# Side-chain changes in a minibinder against a cyanobacterial DUF4440 protein

The surface covered by the binder spanned several loops, part of a sheet and the C-terminal helix of the target, a DUF4440 domain-containing protein from Cyanophyceae. The binder was a 64-residue minibinder with three helices. All structures and binding effects described here were computational predictions, not measurements.

Target sequence: MTLTQTHSNSTQVSALQAEPLVERYFTSFNAGDFDATAALFAADGTLNPPFESPIVGNAAIARYLKAEAEGMQAYPESLEVEKLDAGCRRVVVKGRVKAIVFKVNVAWIFEINENEQIYFVRVKLLASMQELLTLRS

Starting binder sequence: MPLDKYISKLESGESPEDVLEEIYEQFIELLSEAKNEEEREEKIEEYKSFLITFLIIYKELKNQ

Predicted complex (target, then binder):
């Protein structure tokens, strides 16, 4: 079977409503309800934060988020969807994360199974050397 | 996320040179976990992005 051709969804935040699982990730994350956030993952699902080792399993993900994400707010700004094999899909969200002492541009790369569970999400920092070089000291 | 950790160290008075060395040591640990060349390249790109992010924040803190 040939792979299904991907369709890109809108780059607007309103496209988030077309992806209810991803919308619930951000809603629960922003509410600080990290048990609800972790529950969106498959039982052996993986969260790969930037510059850290991957975290596997709902309980470990909940503990990580409670320890490391408290007080953070995620602001999704664009969303693209790609179909994968076996009824899975990839949802790439770009946006910003605001914490007490920093604001950073990030990408979330969600991989979602046919049962509407996140089996993998990678969070990438999107900073570039060009951004650094344009800052004044 | 370890970004908070390293920014806290700057705020507590650690030199930026020492904090950058700690970031490099974390990178070496993460790199040791790579199982193939693709994972190795991903770790290098994560280090580059993290380092750039840290430096942007450091410059912003200096301008306060």
């Amino acid at each position: 079977m040939t792979l299904t051709q991907t369709h890109s969804n809108s780059t607007q935040v309103s496209a988030l409503q077309a992806e209810p699982l991803v919308e619930r990730y951000f809603t629960s994350f922003n509410a600080g309800d990290f048990d609800a956030t972790a529950a969106l993952f498959a039982a052996d699902g993986t969260l790969n934060p930037p510059f850290e080792s991957p975290i596997v399993g709902n309980a470990a993900i909940a503990r990580y988020l409670k320890a490391e994400a408290e007080g953070m707010q995620a602001y999704p700004e664009s969303l693209e969807v790609e179909k994968l094999d076996a009824g899975c899909r990839r949802v790439v969200v770009k946006g910003r994360v605001k914490a007490i002492v920093f604001k950073v541009n990030v990408a979330w790369i969600f991989e979602i199974n046919e049962n509407e569970q996140i089996y993998f999400v990678r969070v990438k920092l999107l900073a570039s050397m060009q951004e650094l070089l344009t800052l004044r000291s | 996320m370890p970004l908070d950790k390293y920014i806290s160290k700057l705020e507590s008075g650690e030199s930026p040179e020492d904090v950058l060395e700690e970031i490099y040591e974390q990178f070496i640990e993460l790199l040791s976990e790579a199982k193939n060349e693709e994972e190795r390249e991903e770790k290098i790109e994560e280090y580059k992005s993290f380092l750039i992010t840290f430096l942007i924040i450091y410059k912003e803190l200096k301008n306060q």

In the starting model, binder helices 2 and 3 surrounded target F51, while the binder's N-terminus lay against target M72 and F102. Helix 3 continued past target L125 toward L132 and L135. Each candidate was made from the running best, initially the starting design, and compared with it.

## Helix 3 and the N-terminus

The first candidate, L55->F, replaced a helix 3 leucine that rested on target L132. Once this variant was considered, binding was expected to stay level with the running best. The phenylalanine met the same residue, and binder S49 lost contact with target L125. The larger ring found no new partner, and L55 was retained.

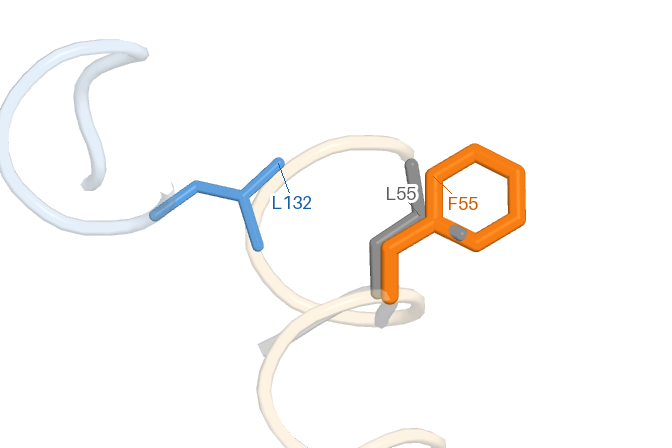
L55->F beside target L132, with the old side chain in gray, the new one in orange and target residues in blue. These views use one predicted model apiece and draw its polar contacts as dashes; the text follows the consensus of the predictions, so the two can differ.

In D4->T + K59->E, the original helix 1 aspartate lay on target F102 and the helix 3 lysine on target L135. The predicted effect was to improve binding, and both changes were carried forward. T4 only grazed target M72 and F102, while E59 kept the L135 contact. Removing a charge beside an aromatic ring may have helped, as may placing an acid near target R136, with which E59 formed a salt bridge in later models. Neither change was tested alone.

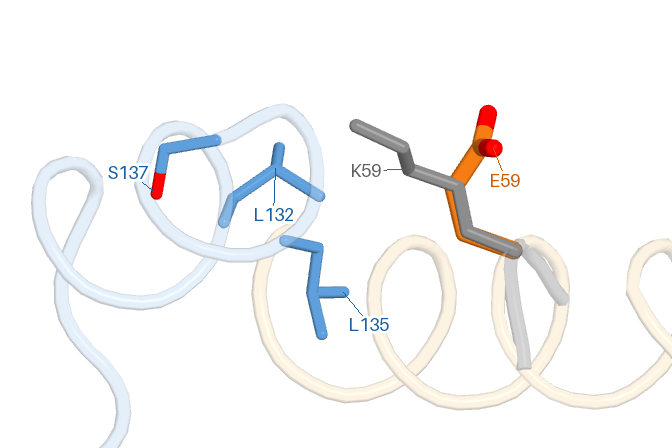
K59->E with target L132, L135 and S137.

Binder T53, in helix 3, sat against target L125. Swapping in T53->F was predicted to leave a weaker binder, so it was dropped. The ring reached target F102 and V104 as well as L125, but was probably too bulky to let the helix settle comfortably.

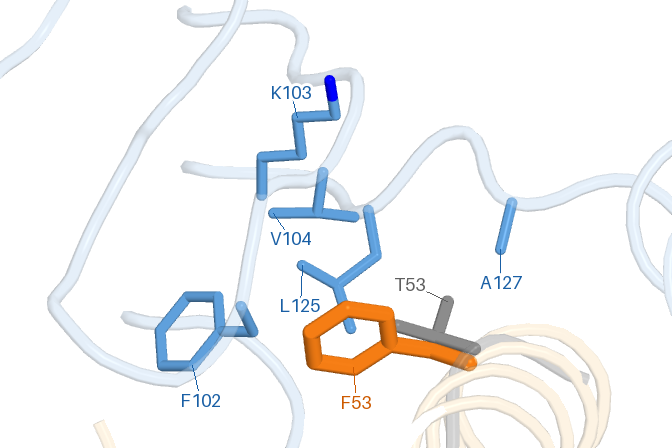
T53->F among target F102, V104 and L125.

P2->A altered the start of helix 1, where proline touched target F51 and E52. Tighter binding was computed, and this candidate became the running best. Alanine kept both contacts and added a backbone hydrogen bond to target E52, although binder M1 moved off target P50. Proline lacks the amide hydrogen needed to donate such a bond, which plausibly explained the gain.

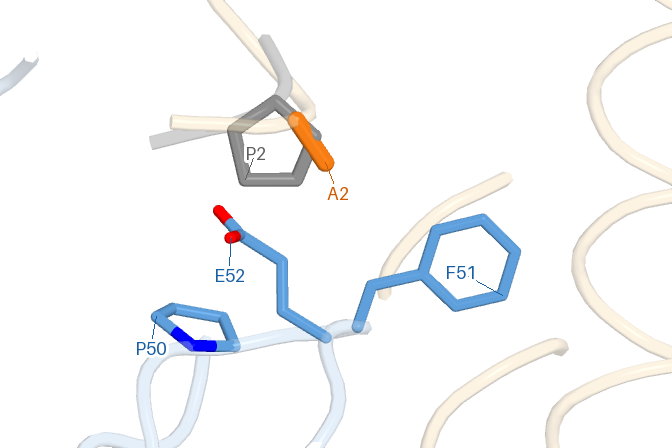
P2->A beside target P50, F51 and E52.

## Around target F51 and R122

N36->S + F50->M combined a binder loop position that had no lasting target contact with a helix 3 phenylalanine lying on target F51 and L125. The model expected binding to hold. S36 stayed clear of the target, and M50 kept both partners. Binder Y6 reached target F51, and binder S49 hydrogen-bonded to the target L125 backbone, without evident benefit. The pair was not adopted.

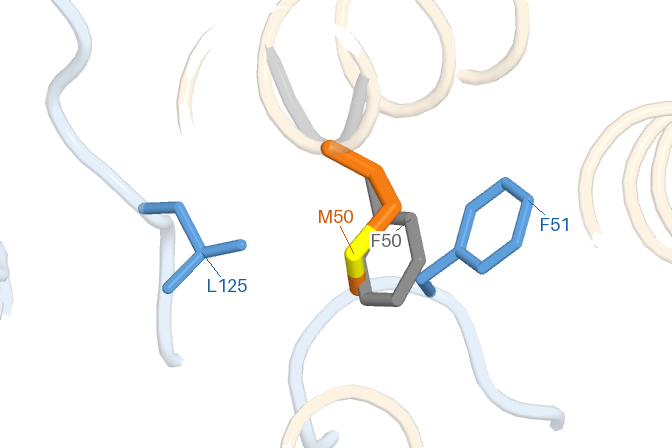
F50->M with target F51 and L125.

L30->M replaced a helix 2 leucine that covered target F51 and E52. With this variant, binding was expected to decrease, and the leucine stayed. Methionine touched only F51, and the hydrogen bond from binder E33 to target S53 disappeared. The branched side chain seemed to support this edge of the interface better.

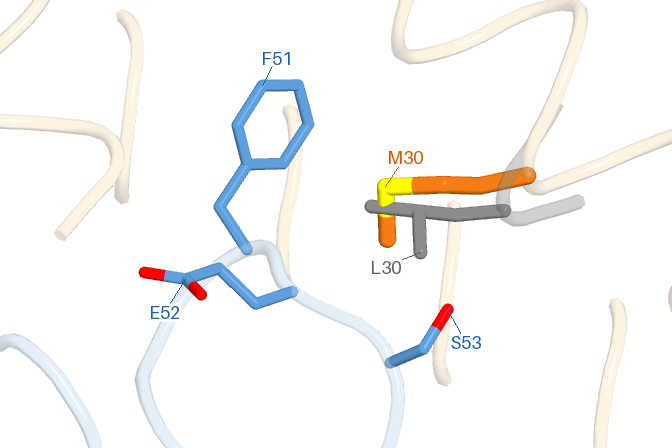
L30->M beside target F51, E52 and S53.

E46->R + E59->Q changed two helix 3 acids: E46 brushed target P49, P50 and F51, and E59 formed a salt bridge with target R136. The predicted effect was to reduce binding sharply, and the pair was discarded. R46 hydrogen-bonded to target N48 but brought its positive charge close to target R122, while Q59 lost the salt bridge and scarcely reached target L135. Binder A2 also left target F51. Repulsion was a likely contributor, though the two changes could not be separated.

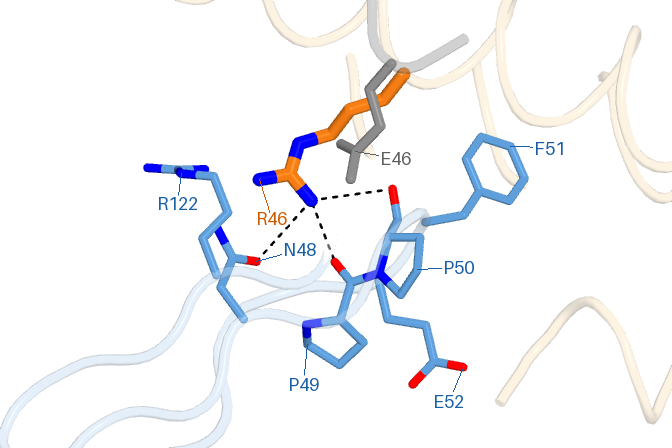
E46->R near target N48, F51 and R122.

F50->M was next made alone, again replacing the ring that met target F51 and L125. The swap was predicted to leave an equally good binder and was not kept. Methionine preserved both contacts, and the additional ones from binder Y6 and S49 returned. Hydrophobic cover apparently mattered more here than aromaticity.

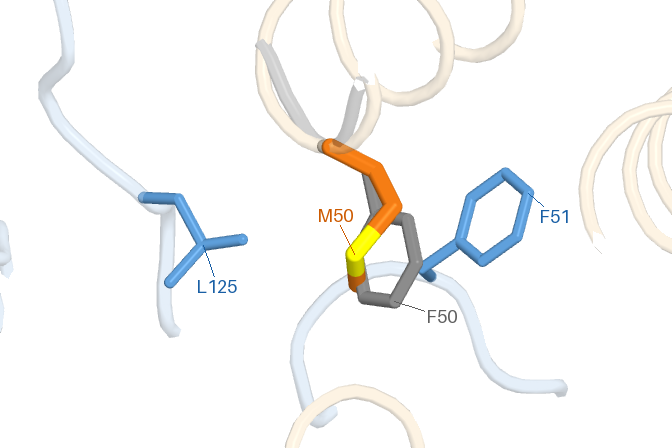
F50->M between target F51 and L125.

E46->D shortened the acid that lightly touched target P49, P50 and F51. Unaltered binding was computed, so E46 remained. Aspartate formed a salt bridge with target R122, while binder A2 lost its contact with target F51. An acid appeared compatible with this basic neighborhood, but the ion pair brought no net gain.

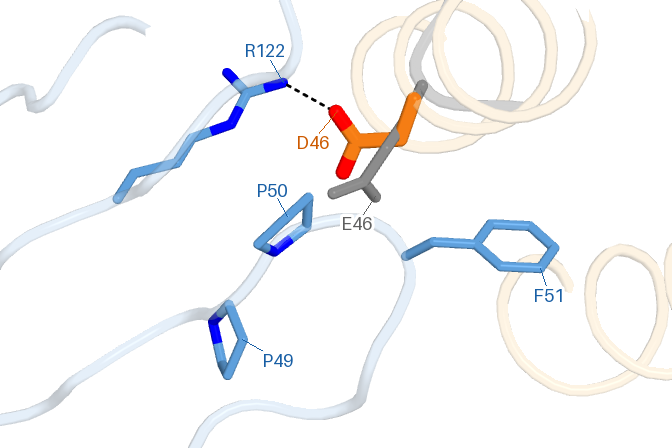
E46->D with target P49, P50, F51 and R122.

## The target L125 strand and adjoining loops

T53->N replaced the threonine resting on target L125. For this candidate, the model expected binding to hold, and it was set aside. Asparagine kept that contact and hydrogen-bonded to the target L126 backbone. Possibly offsetting this, binder E60 approached the like-charged target E131, and packing loosened at target S128 and R136.

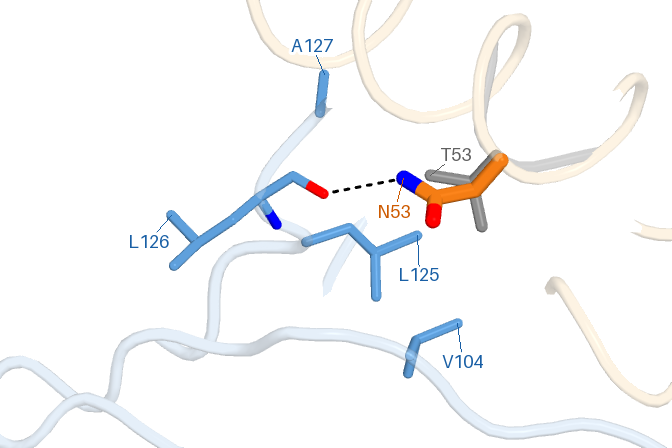
T53->N beside target V104, L125 and L126.

I23->R exchanged a helix 2 isoleucine that pressed against target F51. Once this variant was considered, binding was expected to decrease greatly, and I23 was retained. Arginine still touched F51 and hydrogen-bonded to its backbone, but binder Q26 lost both of those interactions and binder L30 left target E52. New contacts from binder M1 and I7 did not compensate. A long, charged side chain probably disrupted the hydrophobic pocket around the target's ring.

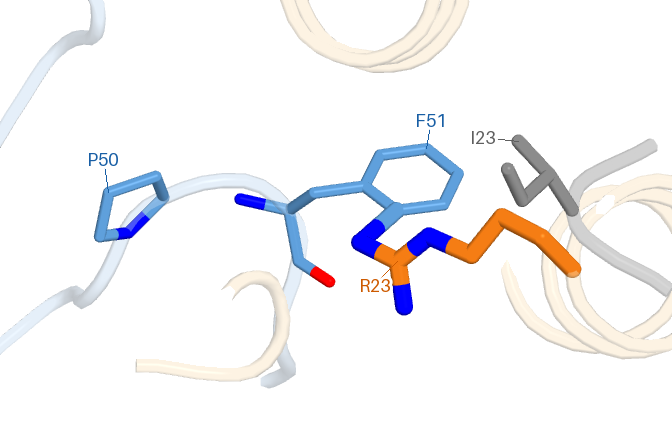
I23->R with target P50 and F51.

## Helix 1 and the target V101 loop

In M1->F + E11->M, the original methionine lay on target M72 and F102, with a backbone hydrogen bond to target E68, and the helix 1 glutamate grazed target V101. The pair did essentially nothing to predicted binding and was not adopted. F1 added contact with target P50 and backbone hydrogen bonds to target E52 and Y64, while M11 settled onto V101. These additions did not explain the level outcome.

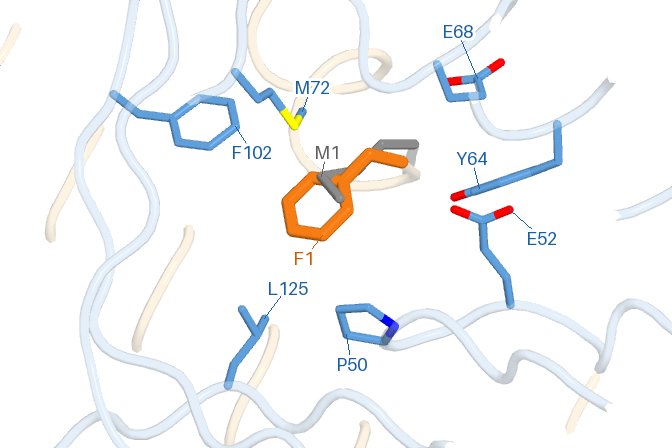
M1->F among target P50, E52, Y64, E68, M72 and F102.

E11->F addressed the same faint contact with target V101. Swapping it in was predicted to leave an equally good binder, and E11 stayed. The ring packed against V101, but this site may have been too peripheral to reward a hydrophobic side chain.

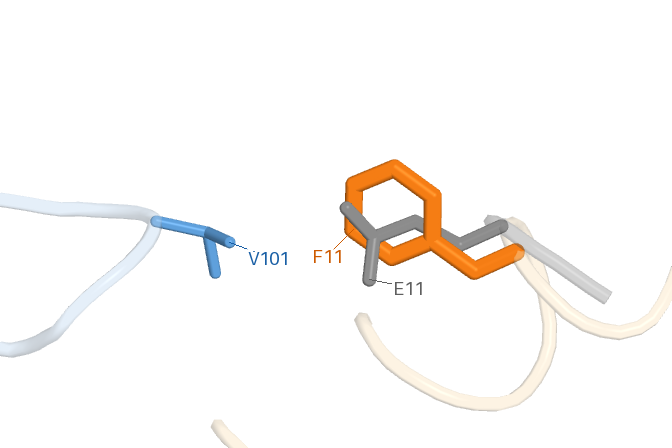
E11->F beside target V101.

E11->M + T53->N changed the glutamate skimming target V101 and the threonine on target L125. Computed binding was unaltered, and neither change was kept. M11 met V101 as binder I7 left it, suggesting a simple exchange of partners. N53 again bonded to the target L126 backbone.

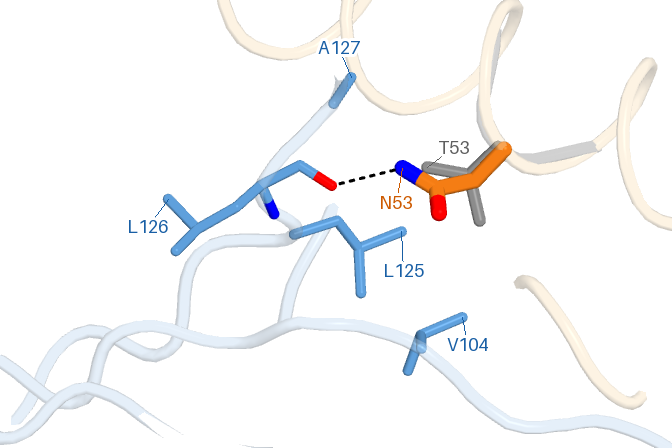
T53->N with target V104, L125, L126 and A127.

## Along helix 3

E59->K + E60->T replaced the salt-bridge partner of target R136 and a glutamate lying on target L135. The model expected binding to hold, and the running best stood. K59 rested on L135, which T60 now hardly reached; binder T53 gained target V104 and binder I52 lost target S128. The R136 bridge thus seemed dispensable in this combination, cautioning against crediting the earlier gain to E59 alone.

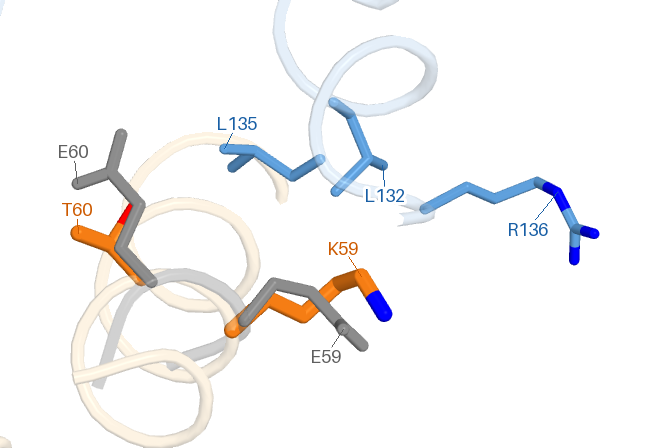
E59->K + E60->T near target L132, L135 and R136.

Y47->V + L61->V shrank a tyrosine that packed against target F51 and a leucine with no persistent target contact. Binding was expected to decrease steeply, and both changes were rejected. V47 still touched F51, now joined by binder Y6, and V61 remained off the target, so the contacts offered little explanation. Valine has less bulk and a lower helix propensity than either original residue, and either change might have loosened the binder's fold.

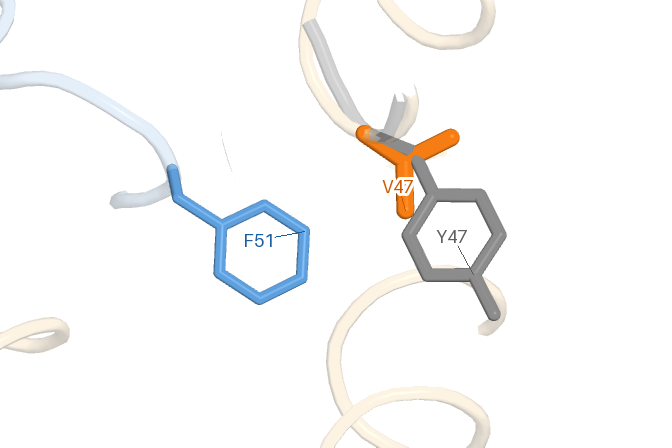
Y47->V beside target F51.

## The rim of the target F51 loop

M1->F + T53->N replaced the methionine contacting target E68, M72 and F102 and the threonine on target L125. The predicted effect on binding was essentially nothing, and the pair was not kept. F1 additionally reached target P50 and L125 and made backbone hydrogen bonds to target E52 and Y64. N53 gained target V104 and the L126 backbone bond. Binder E60 again neared target E131, perhaps cancelling any benefit.

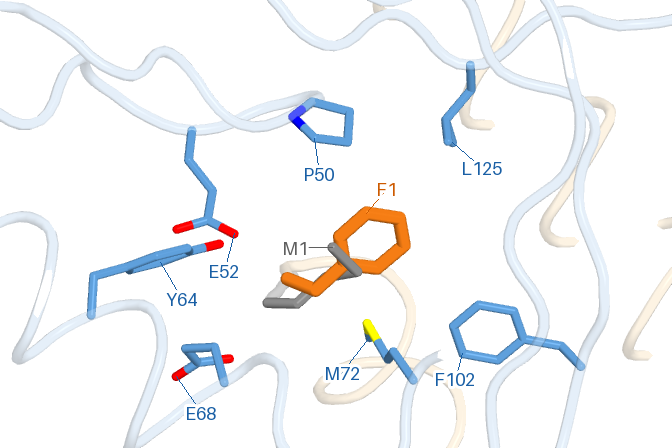
M1->F with target P50, E52, Y64, E68, M72, F102 and L125.

Binder Q26, in helix 2, lay against target F51 and hydrogen-bonded to its backbone. Swapping in Q26->H was predicted to leave an equally good binder, so glutamine remained. Histidine reproduced both interactions, suggesting that either polar side chain could fill the role.

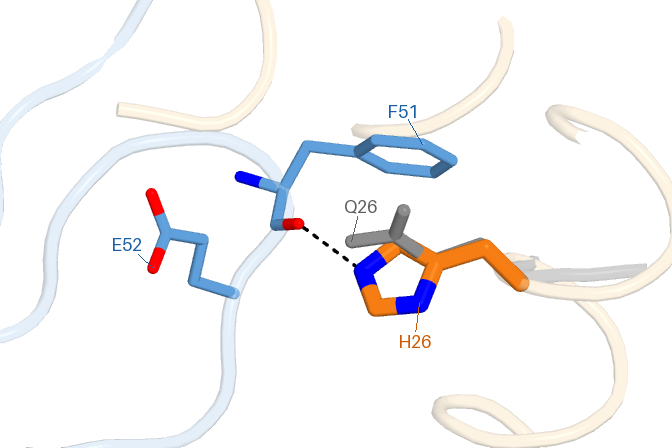
Q26->H beside target F51 and E52.

In A2->K + I52->Y, the original alanine touched target F51 and E52, with a backbone bond to E52, and the helix 3 isoleucine lay along target A127, S128 and M129. Weaker binding was computed, and the pair was discarded. K2 kept its E52 interactions but left F51, while Y52 retained all the isoleucine's partners and binder T53 gained target V104. Either the lost F51 contact or the tyrosine's bulk could have been responsible.

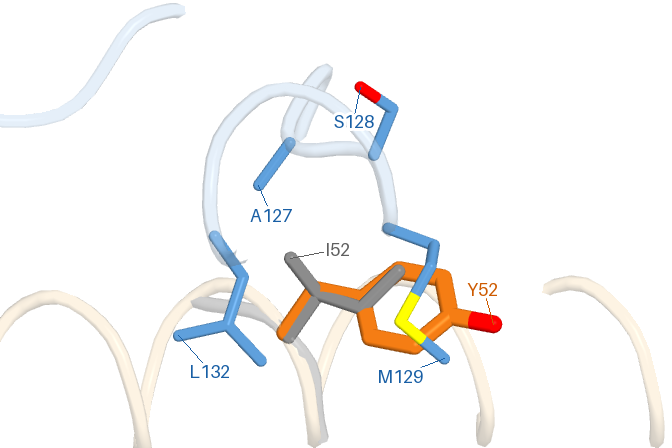
I52->Y with target A127, S128, M129 and L132.

## The assembled interface

The best design overall carried P2->A + D4->T + K59->E. Its interface was modelled with confidence, and its predicted binding was much stronger than that of the starting design.

Final binder sequence: MALTKYISKLESGESPEDVLEEIYEQFIELLSEAKNEEEREEKIEEYKSFLITFLIIYEELKNQ

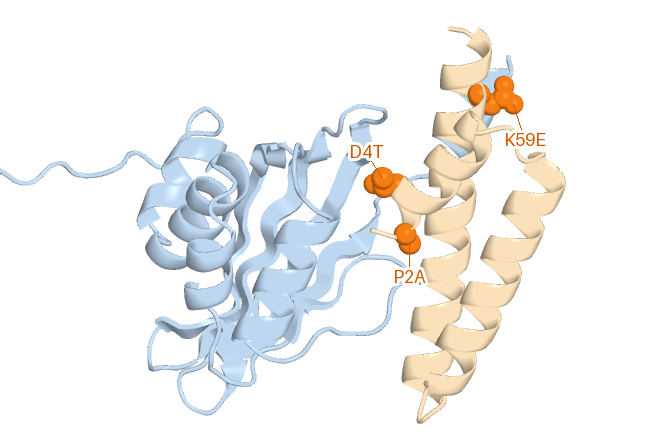
The final complex, with the target in pale blue, the binder in pale orange and the changed side chains as orange spheres.

The predictions favored a hydrophobic pocket around target F51, built from binder I23, F27, L30, Y47 and F50, with methionine tolerated at position 50. At its rim, they favored a small residue with a free backbone amide at position 2 and accepted glutamine or histidine at 26. Binder M1, L3 and I57 covered target F102, while I52, L55 and I56 followed the target from A127 to L135. Position 53 suited a compact polar side chain, and acids at 42, 46 and 59 were compatible with target R122 and R136.

The predictions disfavored arginine at binder position 23, methionine at 30 and phenylalanine at 53. They also argued against the pairs E46->R + E59->Q, Y47->V + L61->V and A2->K + I52->Y. Larger hydrophobic side chains at positions 1, 11 and 55 brought no predicted advantage.